Mutating an antibody Fv against a bacterial S4 domain protein

Target, a bacterial S4 domain protein: MRLDKFLKLYRIIKRRTLAQQACDDGFVLVNGRPAKSGKELSQNDEVTVNFTQAGNRVRVKILRLRDGNVVSPEDISVTEEKLQ

Starting Fv, with the heavy chain (HC) and light chain (LC) each numbered sequentially: VH: QVQLVQSGAEVKKPGSSVKVSCKASGGTSIILSLSWVRQAPGQGLEWMGWIDRLQDKTNYAQKFQGRVIITADESSNTAYMELNSLKSEDTAVYYCAKPRRPKSGEQGYHYANGLEIWGQGTMVTVSS VL: DIVLTQTPLSLPVSLGDQASISCRSSQSLLGSDGNTYLHWYLQKPGQSPKLLIYKVSNRASGVPDRFSGSGSGTDFTLKISRVEAEDLGVYFCSQGLIRGRPTFGAGTKLELK

This is the structural model for those sequences.
């Protein structure tokens, strides 16, 4: 599953076009490294989104990766923290 | 390279409102994050507020709370700053500015707080 | 809000002089990621501000190496090793902490004696 599709489907970023731009602008990490919007994700990957303007960070651990557009909250583990 | 192009100079009467536009051009980038900064004649820079499209948030400096409205239109890639109840002390150049994009190889969670791309400025004159 | 205090407010120089501008923050600008979010801008007469130095010591694109930034915690310095005519203008320090509101120093006018 592409990174930009993942971010939209799991409602981390509400629009796919915004997710693509967030990746291009360097707000999104996969396993601690900046990732392009088209990166293919795997089970156990950690996706981090740094909302630097708003001052929070969201970490998403992928527990299960599905084919298609149907997702479950149990597919991922989400941690949110405030950036100092 | 993205450029920020602002609307033209305006002359306003006290008590009126002004709406300044800021359009991103010269690229395919969507405005995700934008700040508005003003500078009164002979004075320093004063941050007014920012918009964050990723989380649909705005934040305004306390001085402008209740008078400023910052919006963005994704379809035209244009942001707006509206300042209401204008006073003579609101006479200033108004800038839009975009934060820097993290460079390849920057470590950590790579957020940019420096304002790298600035519009040309819009002079707003409030005359009694 | 974080207050940034610049000194001096006016810095008369001759071309070729070394110049040093101070910025002091009311609280630490060290982020939880280990970065320090202190930036420097130059505004030349009639122009928009231009980002000069970001995160204390990193020169923005196209900025000559005669500009250097340093400091930590609450105390920061911008140095110009040899002032040229194109360096004249007003220098602002700025901070942008995560979840914080950006603030600016009052500016330092670099001008000829």
């Amino acid at each position: 599953m592409r990174l930009d599709k993942f971010l939209k489907l799991y409602r981390i970023i509400k629009r796919r076009t915004l997710a693509q731009q967030a990746c291009d602008d360097g707000f999104v990490l996969v396993n601690g490294r900046p990732a392009k919007s088209g990166k293919e994700l795997s089970q156990n990957d950690e996706v981090t989104v740094n909302f630097t303007q708003a001052g929070n960070r969201v970490r998403v651990k992928i527990l299960r990766l599905r084919d298609g557009n149907v997702v479950s909250p149990e597919d991922i583990s989400v941690t949110e923290e405030k950036l100092q | 390279q993205v450029q920020l192009v602002q609307s033209g100079a305006e002359v306003k009467k006290p008590g009126s409102s002004v709406k300044v536009s800021c359009k991103a051009s010269g690229g395919t980038s969507i405005i995700l994050s934008l700040s508005w900064v003003r500078q009164a004649p002979g004075q320093g820079l004063e941050w007014m507020g920012w918009i964050d499209r990723l989380q649909d948030k705005t934040n305004y400096a306390q001085k402008f709370q209740g008078r400023v409205i910052i919006t963005a239109d994704e379809s035209s890639n244009t942001a707006y700053m509206e300042l209401n109840s204008l006073k003579s002390e609101d006479t200033a150049v108004y800038y839009c500015a975009k934060p820097r994009r993290p460079k390849s190889g920057e470590q950590g969670y790579h957020y940019a707080n420096g304002l790298e791309i600035w519009g040309q400025g819009t002079m707003v004159t409030v005359s009694s | 809000d974080i207050v940034l205090t610049q000194t001096p407010l006016s810095l008369p120089v001759s071309l070729g002089d070394q110049a040093s501008i101070s910025c002091r923050s009311s609280q630490s600008l060290l982020g939880s990621d280990g970065n320090t979010y202190l930036h420097w801008y130059l505004q030349k007469p009639g122009q928009s501000p231009k980002l000069l130095i970001y995160k204390v010591s990193n020169r923005a694109s196209g900025v000559p190496d005669r500009f250097s930034g340093s400091g930590s915690g609450t105390d920061f310095t911008l140095k110009i090793s040899r002032v040229e005519a194109e360096d004249l203008g007003v220098y602002f320090c700025s901070q942008g902490l995560i979840r914080g509101r950006p603030t600016f120093g009052a500016g330092t006018k670099l001008e000829l004696k």

All structures and binding outcomes here were predicted by computation, and none was measured.

Mutant 1. The model suggested that HC H110N with HC Y111L, both in CDR-H3, raised affinity above that of the starting Fv. HC H110 had only grazed target G26, while HC Y111 had packed against target T52 and L83. Both new, smaller side chains just brushed target T52. The lost packing does not explain a gain, and neither mutation could be credited alone. The pair became the current lead.

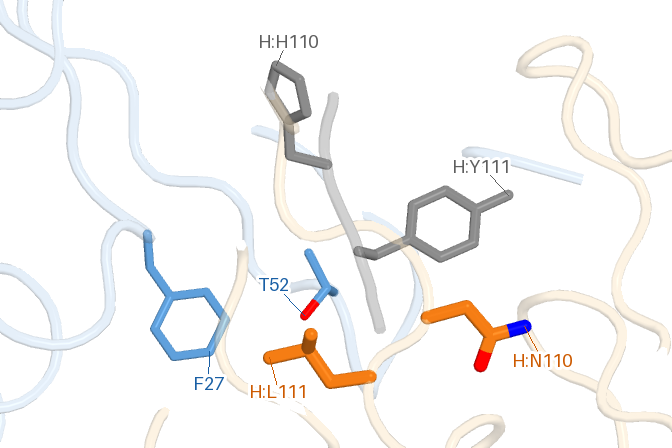
HC H110N and Y111L near target F27 and T52, with the old binder laid onto the new pose, old side chains in gray, new ones in orange and target residues in blue. Throughout, dashed lines are the polar contacts of just the one model drawn; the text counts only contacts that most of the models share.

Mutant 2. When HC D52N in CDR-H2 was modeled, the complex was strongly destabilized. The aspartate had packed against target Q53, and with asparagine no reliable pose emerged. The two are nearly the same size, so the negative charge or the hydrogen-bond accepting pattern of aspartate may have mattered. The current lead was kept.

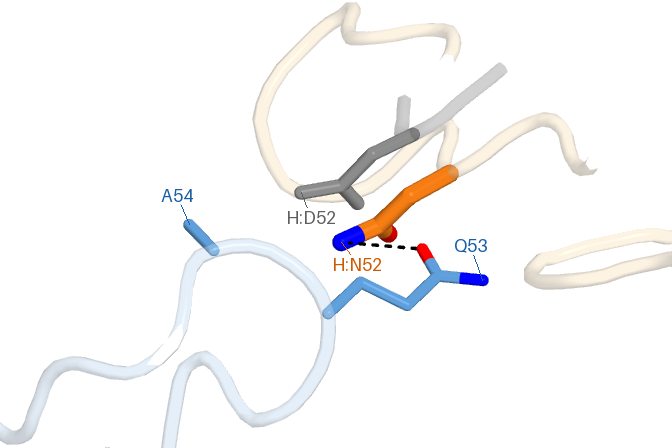
HC D52N with target Q53 and A54.

Mutant 3. LC L97G in CDR-L3 was predicted to strengthen binding greatly. Neither residue made lasting contact with the target, and the changes appeared on the other chain. HC S33 gained packing on target T52, HC S35 hydrogen-bonded to target Q53, and HC D52 traded its packing on Q53 for a hydrogen bond to T52. Removing the leucine may have let the neighboring loops settle around this polar target segment. This mutant became the current lead.

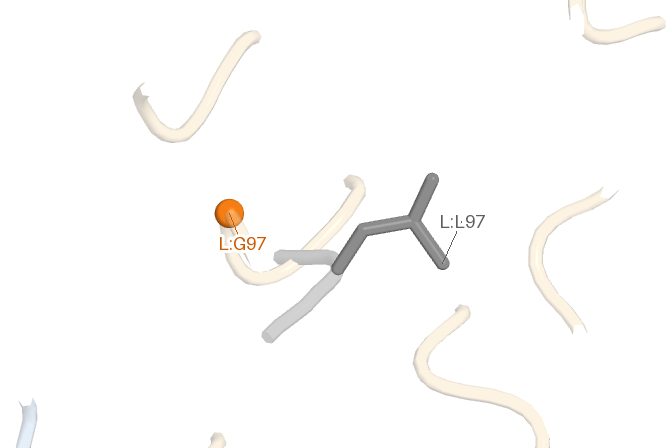
LC L97G, with no target residue close enough to be drawn.

Mutant 4. On a quick look at the prediction, HC P102I in CDR-H3 seemed to hurt binding badly. The proline had rested against the aromatic ring of target F27, whereas the isoleucine mutant could not be placed with confidence. Isoleucine is also nonpolar, so proline's compact shape or its restraint on the backbone probably counted. The mutation was dropped.

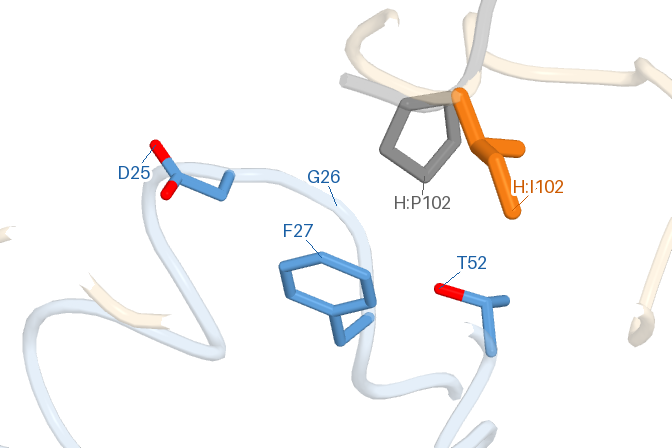
HC P102I with target D25, G26, F27 and T52.

Mutant 5. HC G108P in CDR-H3 made the Fv a much worse predicted binder. The glycine had barely reached target N50 and R57, while the proline packed on target G26, F27 and N50. Some packing was also gained elsewhere, but HC S33 lost its hold on target T52, and both HC S33 and S35 lost their hydrogen bonds to target Q53. A rigid backbone here may have disturbed that polar network. The current lead stood.

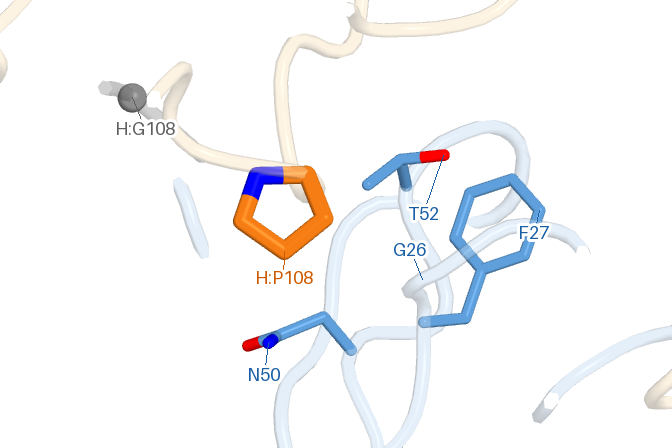
HC G108P near target G26, F27, N50 and T52, with the old binder laid onto the new pose.

Mutant 6. The model suggested that HC N110Q left affinity far lower than in the current lead. The asparagine had lightly touched target T52, Q53, G55 and L83, and the longer glutamine packed on target F27 and T52. Meanwhile, the HC S33, S35 and D52 contacts gained in mutant 3 disappeared. Closer packing at this position apparently came at the neighbors' expense, and asparagine was retained.

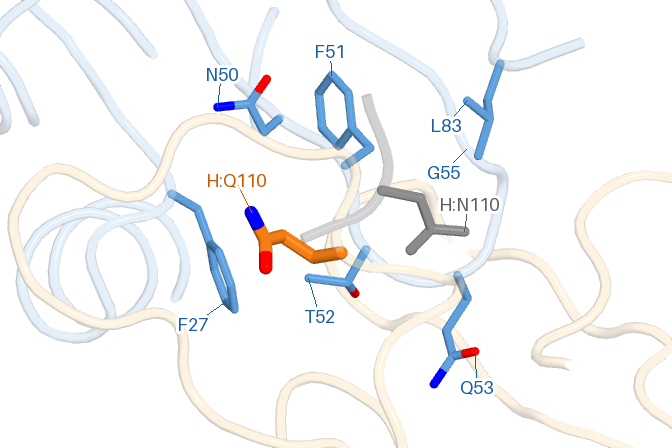
HC N110Q with target residues including F27, T52, Q53 and L83.

Mutant 7. When HC P102S and HC G108N were modeled together, the complex became much less stable. Serine gave up the proline's packing on target F27 and only skimmed target D25, while asparagine just reached target T52. Despite new packing on target K14, L18 and Q84, HC S33 no longer packed on T52 and HC S35 lost its bond to target Q53. The result fitted a need for proline at HC 102, though either mutation could have been responsible. Both were discarded.

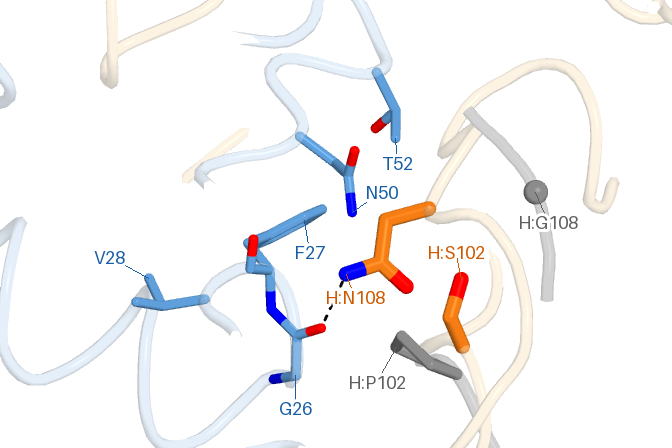
HC P102S and G108N near target G26, F27, N50 and T52, with the old binder laid onto the new pose.

Mutant 8. HC N110V sharply weakened predicted binding. Like glutamine, valine replaced the asparagine's glancing contacts with packing on target F27 and T52, and the same HC S33, S35 and D52 contacts were lost. A longer amide and a branched hydrocarbon had now behaved alike, suggesting that this spot suited the particular size and polarity of asparagine. The current lead was unchanged.

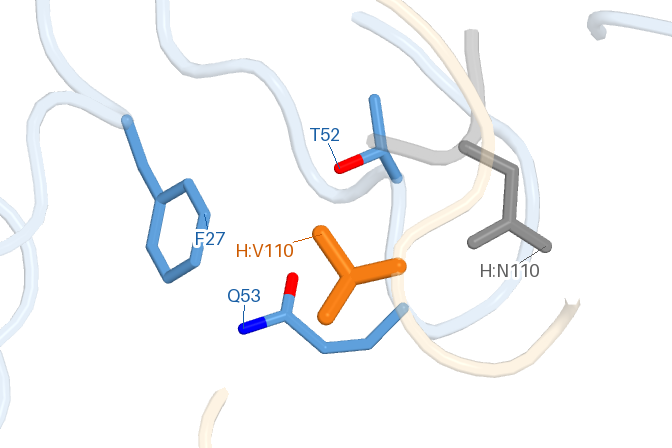
HC N110V near target F27, T52 and Q53, with the old binder laid onto the new pose.

Mutant 9. At first pass, HC S29Y in CDR-H1 with HC L54W in CDR-H2 looked very damaging to modeled binding. HC S29 had hardly touched target Q21, but HC L54 had nestled among target I13, L18, A22, F51 and T52, a mostly hydrophobic pocket. The double mutant had no dependable pose. Tryptophan may have been too bulky for the pocket, although the tyrosine's share was unknown. Neither was carried forward.

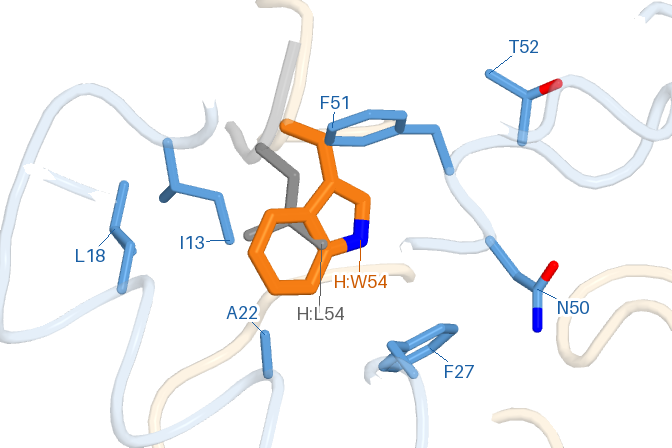
HC L54W with target residues including I13, L18, A22 and F51.

Mutant 10. HC L54H was predicted to make the Fv bind far worse. The leucine's packing in that same pocket again gave way to an uncertain pose, this time from a single mutation. Histidine is flat and polar, and like tryptophan it probably fitted poorly in a space suited to a branched aliphatic side chain. Leucine stayed.

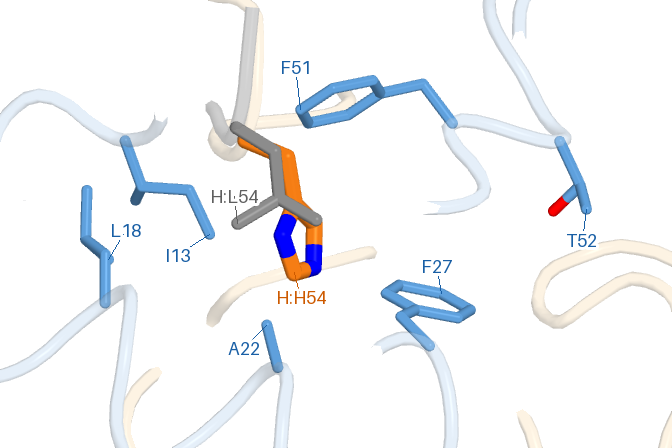
HC L54H with target residues including I13, L18, A22 and F51.

Mutant 11. The model suggested that HC L32K in CDR-H1 with LC Y37F in CDR-L1 lowered affinity considerably. HC L32 had lain across target L18, Q21, A22, D25 and F27, and LC Y37 had packed on target L83. No trustworthy pose was found for the mutant. Lysine might have paired with target D25, but no benefit was apparent, and its effect could not be separated from the loss of the tyrosine hydroxyl. The current lead was kept.

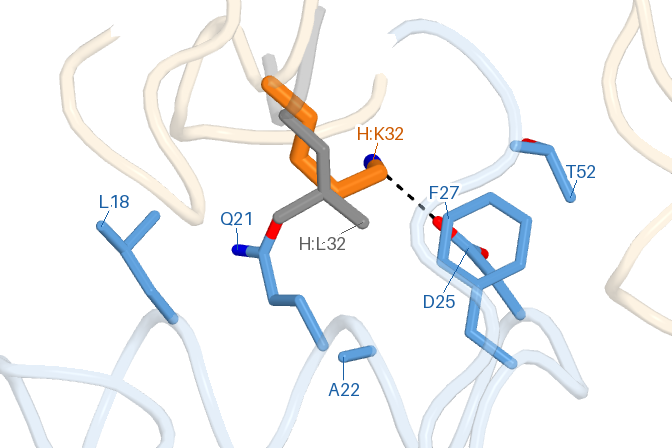
HC L32K with target residues including L18, Q21, A22, D25 and F27.

Mutant 12. Modeling HC S29E together with LC D33V in CDR-L1 gave a greatly destabilized complex. Where serine had brushed target Q21, glutamate brought a negative charge close to target D25. The valine lost the packing that LC D33 had made on target L83. The pose shifted, adding contacts on target Q53 and A54 but pulling HC L32 off target L18 and A22 and HC S33 off target T52. Repulsion, lost packing or both may have contributed, and the pair was dropped.

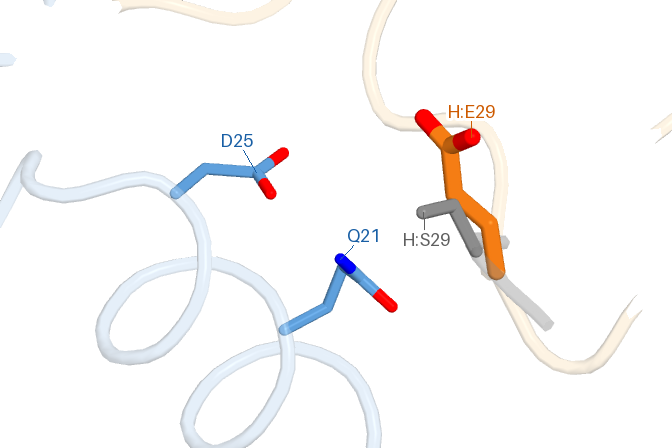
HC S29E with target Q21 and D25.

Mutant 13. HC S33F in CDR-H1 with HC G105E in CDR-H3 strengthened predicted binding. Phenylalanine gave up the serine's hydrogen bond to target Q53 but kept the packing on target T52 and Q53 and extended it to target F27. HC 105 made no stable contact before or after. Nearby, HC I51 gained a backbone hydrogen bond to Q53, HC P99 packed on T52 and HC P102 on target G26, while HC L32 left F27 and HC D52 lost its bond to T52. Both mutations entered the current lead.

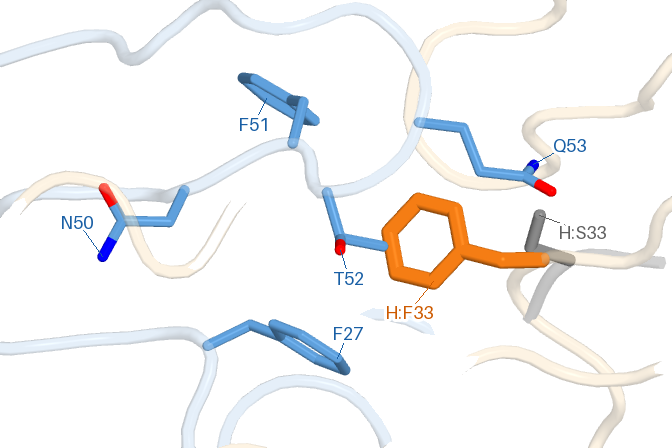
HC S33F with target residues including F27, T52 and Q53.

Mutant 14. A quick check of HC F33S, which restored serine while keeping HC E105, pointed to a large drop in predicted binding. Serine packed on and hydrogen-bonded to target T52 but lacked the ring's contacts with target F27 and Q53. HC P99 and P102 also lost their new packing. This reversal isolated the phenylalanine as the likely source of the previous gain, perhaps because it covered more of the target's surface. HC F33 was retained.

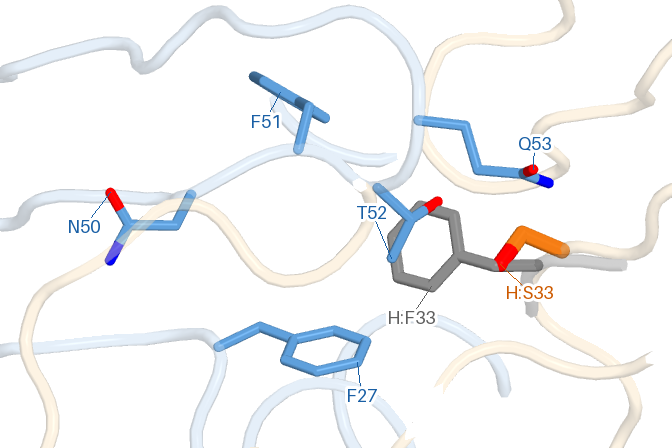
HC F33S with target residues including F27, T52 and Q53.

Mutant 15. HC L32D made the Fv a better predicted binder. The leucine had packed on target Q21 and A22, whereas the aspartate sat near the like charge of target D25, so the local contacts did not explain the gain. The pose shifted, however. HC I30 moved its packing from Q21 to target L18, HC D52 packed on target A54, and HC K57 formed a salt bridge with target E80, while HC F33 left target F27 and T52. The benefit presumably came from this rearrangement, and the mutant became the current lead.

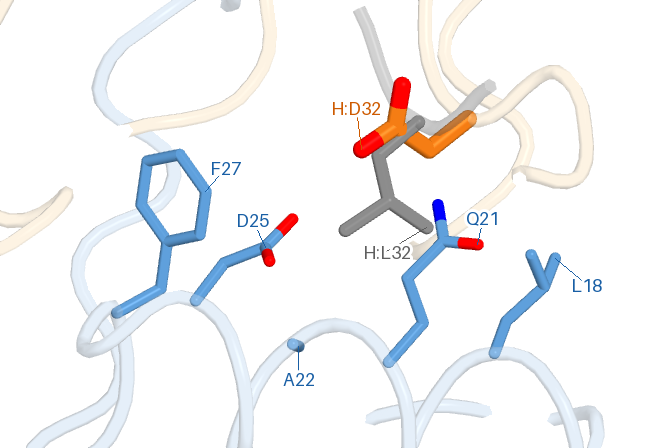
HC L32D with target residues including Q21, A22 and D25.

Mutant 16. The model suggested that HC D32T with HC G108M left affinity far lower than before. Threonine removed the like-charge pairing and packed on target Q21. In the current lead, the backbone of HC G108 had hydrogen-bonded to target D25, G26 and T52, and methionine instead packed on target G26 and P34. The pose moved again, breaking the salt bridge from HC K57 to target E80 and the packing of HC L54 on target I13. Either mutation might have undone the previous arrangement, and neither was kept.

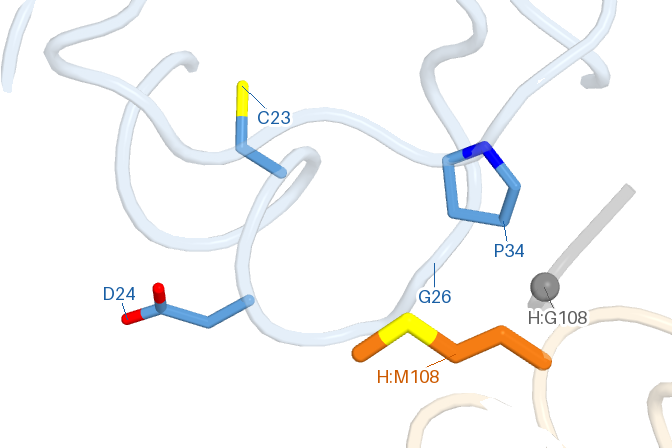
HC G108M near target C23, D24, G26 and P34, with the old binder laid onto the new pose.

Mutant 17. When HC G108Q was modeled, the complex was about as stable as before. Glutamine made no persistent target contact, so the glycine's backbone hydrogen bonds were gone. HC Y109 also lost its backbone bond to target G26 and its packing on target L29 and N50, while HC Q107 gained packing on G26. These losses did not explain the neutral result, but it suggested that glycine was not essential in this pose. The current lead remained.

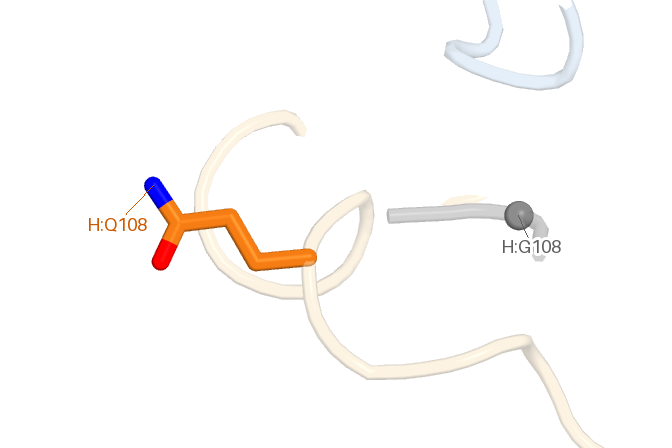
HC G108Q with the old binder laid onto the new pose and no target residue close enough to be drawn.

The best design overall was mutant 15, which carried HC L32D, S33F, G105E, H110N and Y111L together with LC L97G. It was predicted to bind far better than the starting Fv, with a confidently modeled interface.

Final Fv: VH: QVQLVQSGAEVKKPGSSVKVSCKASGGTSIIDFLSWVRQAPGQGLEWMGWIDRLQDKTNYAQKFQGRVIITADESSNTAYMELNSLKSEDTAVYYCAKPRRPKSEEQGYNLANGLEIWGQGTMVTVSS VL: DIVLTQTPLSLPVSLGDQASISCRSSQSLLGSDGNTYLHWYLQKPGQSPKLLIYKVSNRASGVPDRFSGSGSGTDFTLKISRVEAEDLGVYFCSQGGIRGRPTFGAGTKLELK

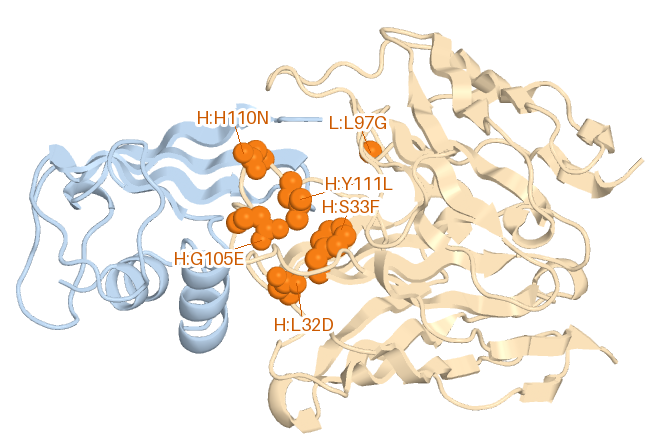
The whole final complex, with the target in pale blue, the binder in pale orange and side chains that differ from the start as orange spheres.

Against this target, the predictions favored an interface carried mainly by the HC. They called for a branched hydrophobic side chain at HC L54, in the pocket of target I13, L18 and F51, a compact proline at HC P102 against target D25 and F27, and an aromatic ring at HC F33 by target Q53 and A54. Aspartate was preferred at HC 52, asparagine at HC 110 and glycine at LC 97, the last apparently acting indirectly. Aspartate at HC 32 was favored despite its closeness to target D25.

Salt bridges from HC K57 to target E80, HC E74 to target R15 and HC R101 to target D25 completed the modeled interface, along with LC contacts on target K82 to Q84, though none was tested singly. The predictions argued against histidine and probably tryptophan at HC 54, glutamine or valine at HC 110, asparagine at HC 52, replacing HC P102, returning HC 33 to serine and, at least in the earlier pose, proline at HC 108. Added packing at a mutated site was a poor guide when it cost the neighboring residues their hold on target T52 and Q53.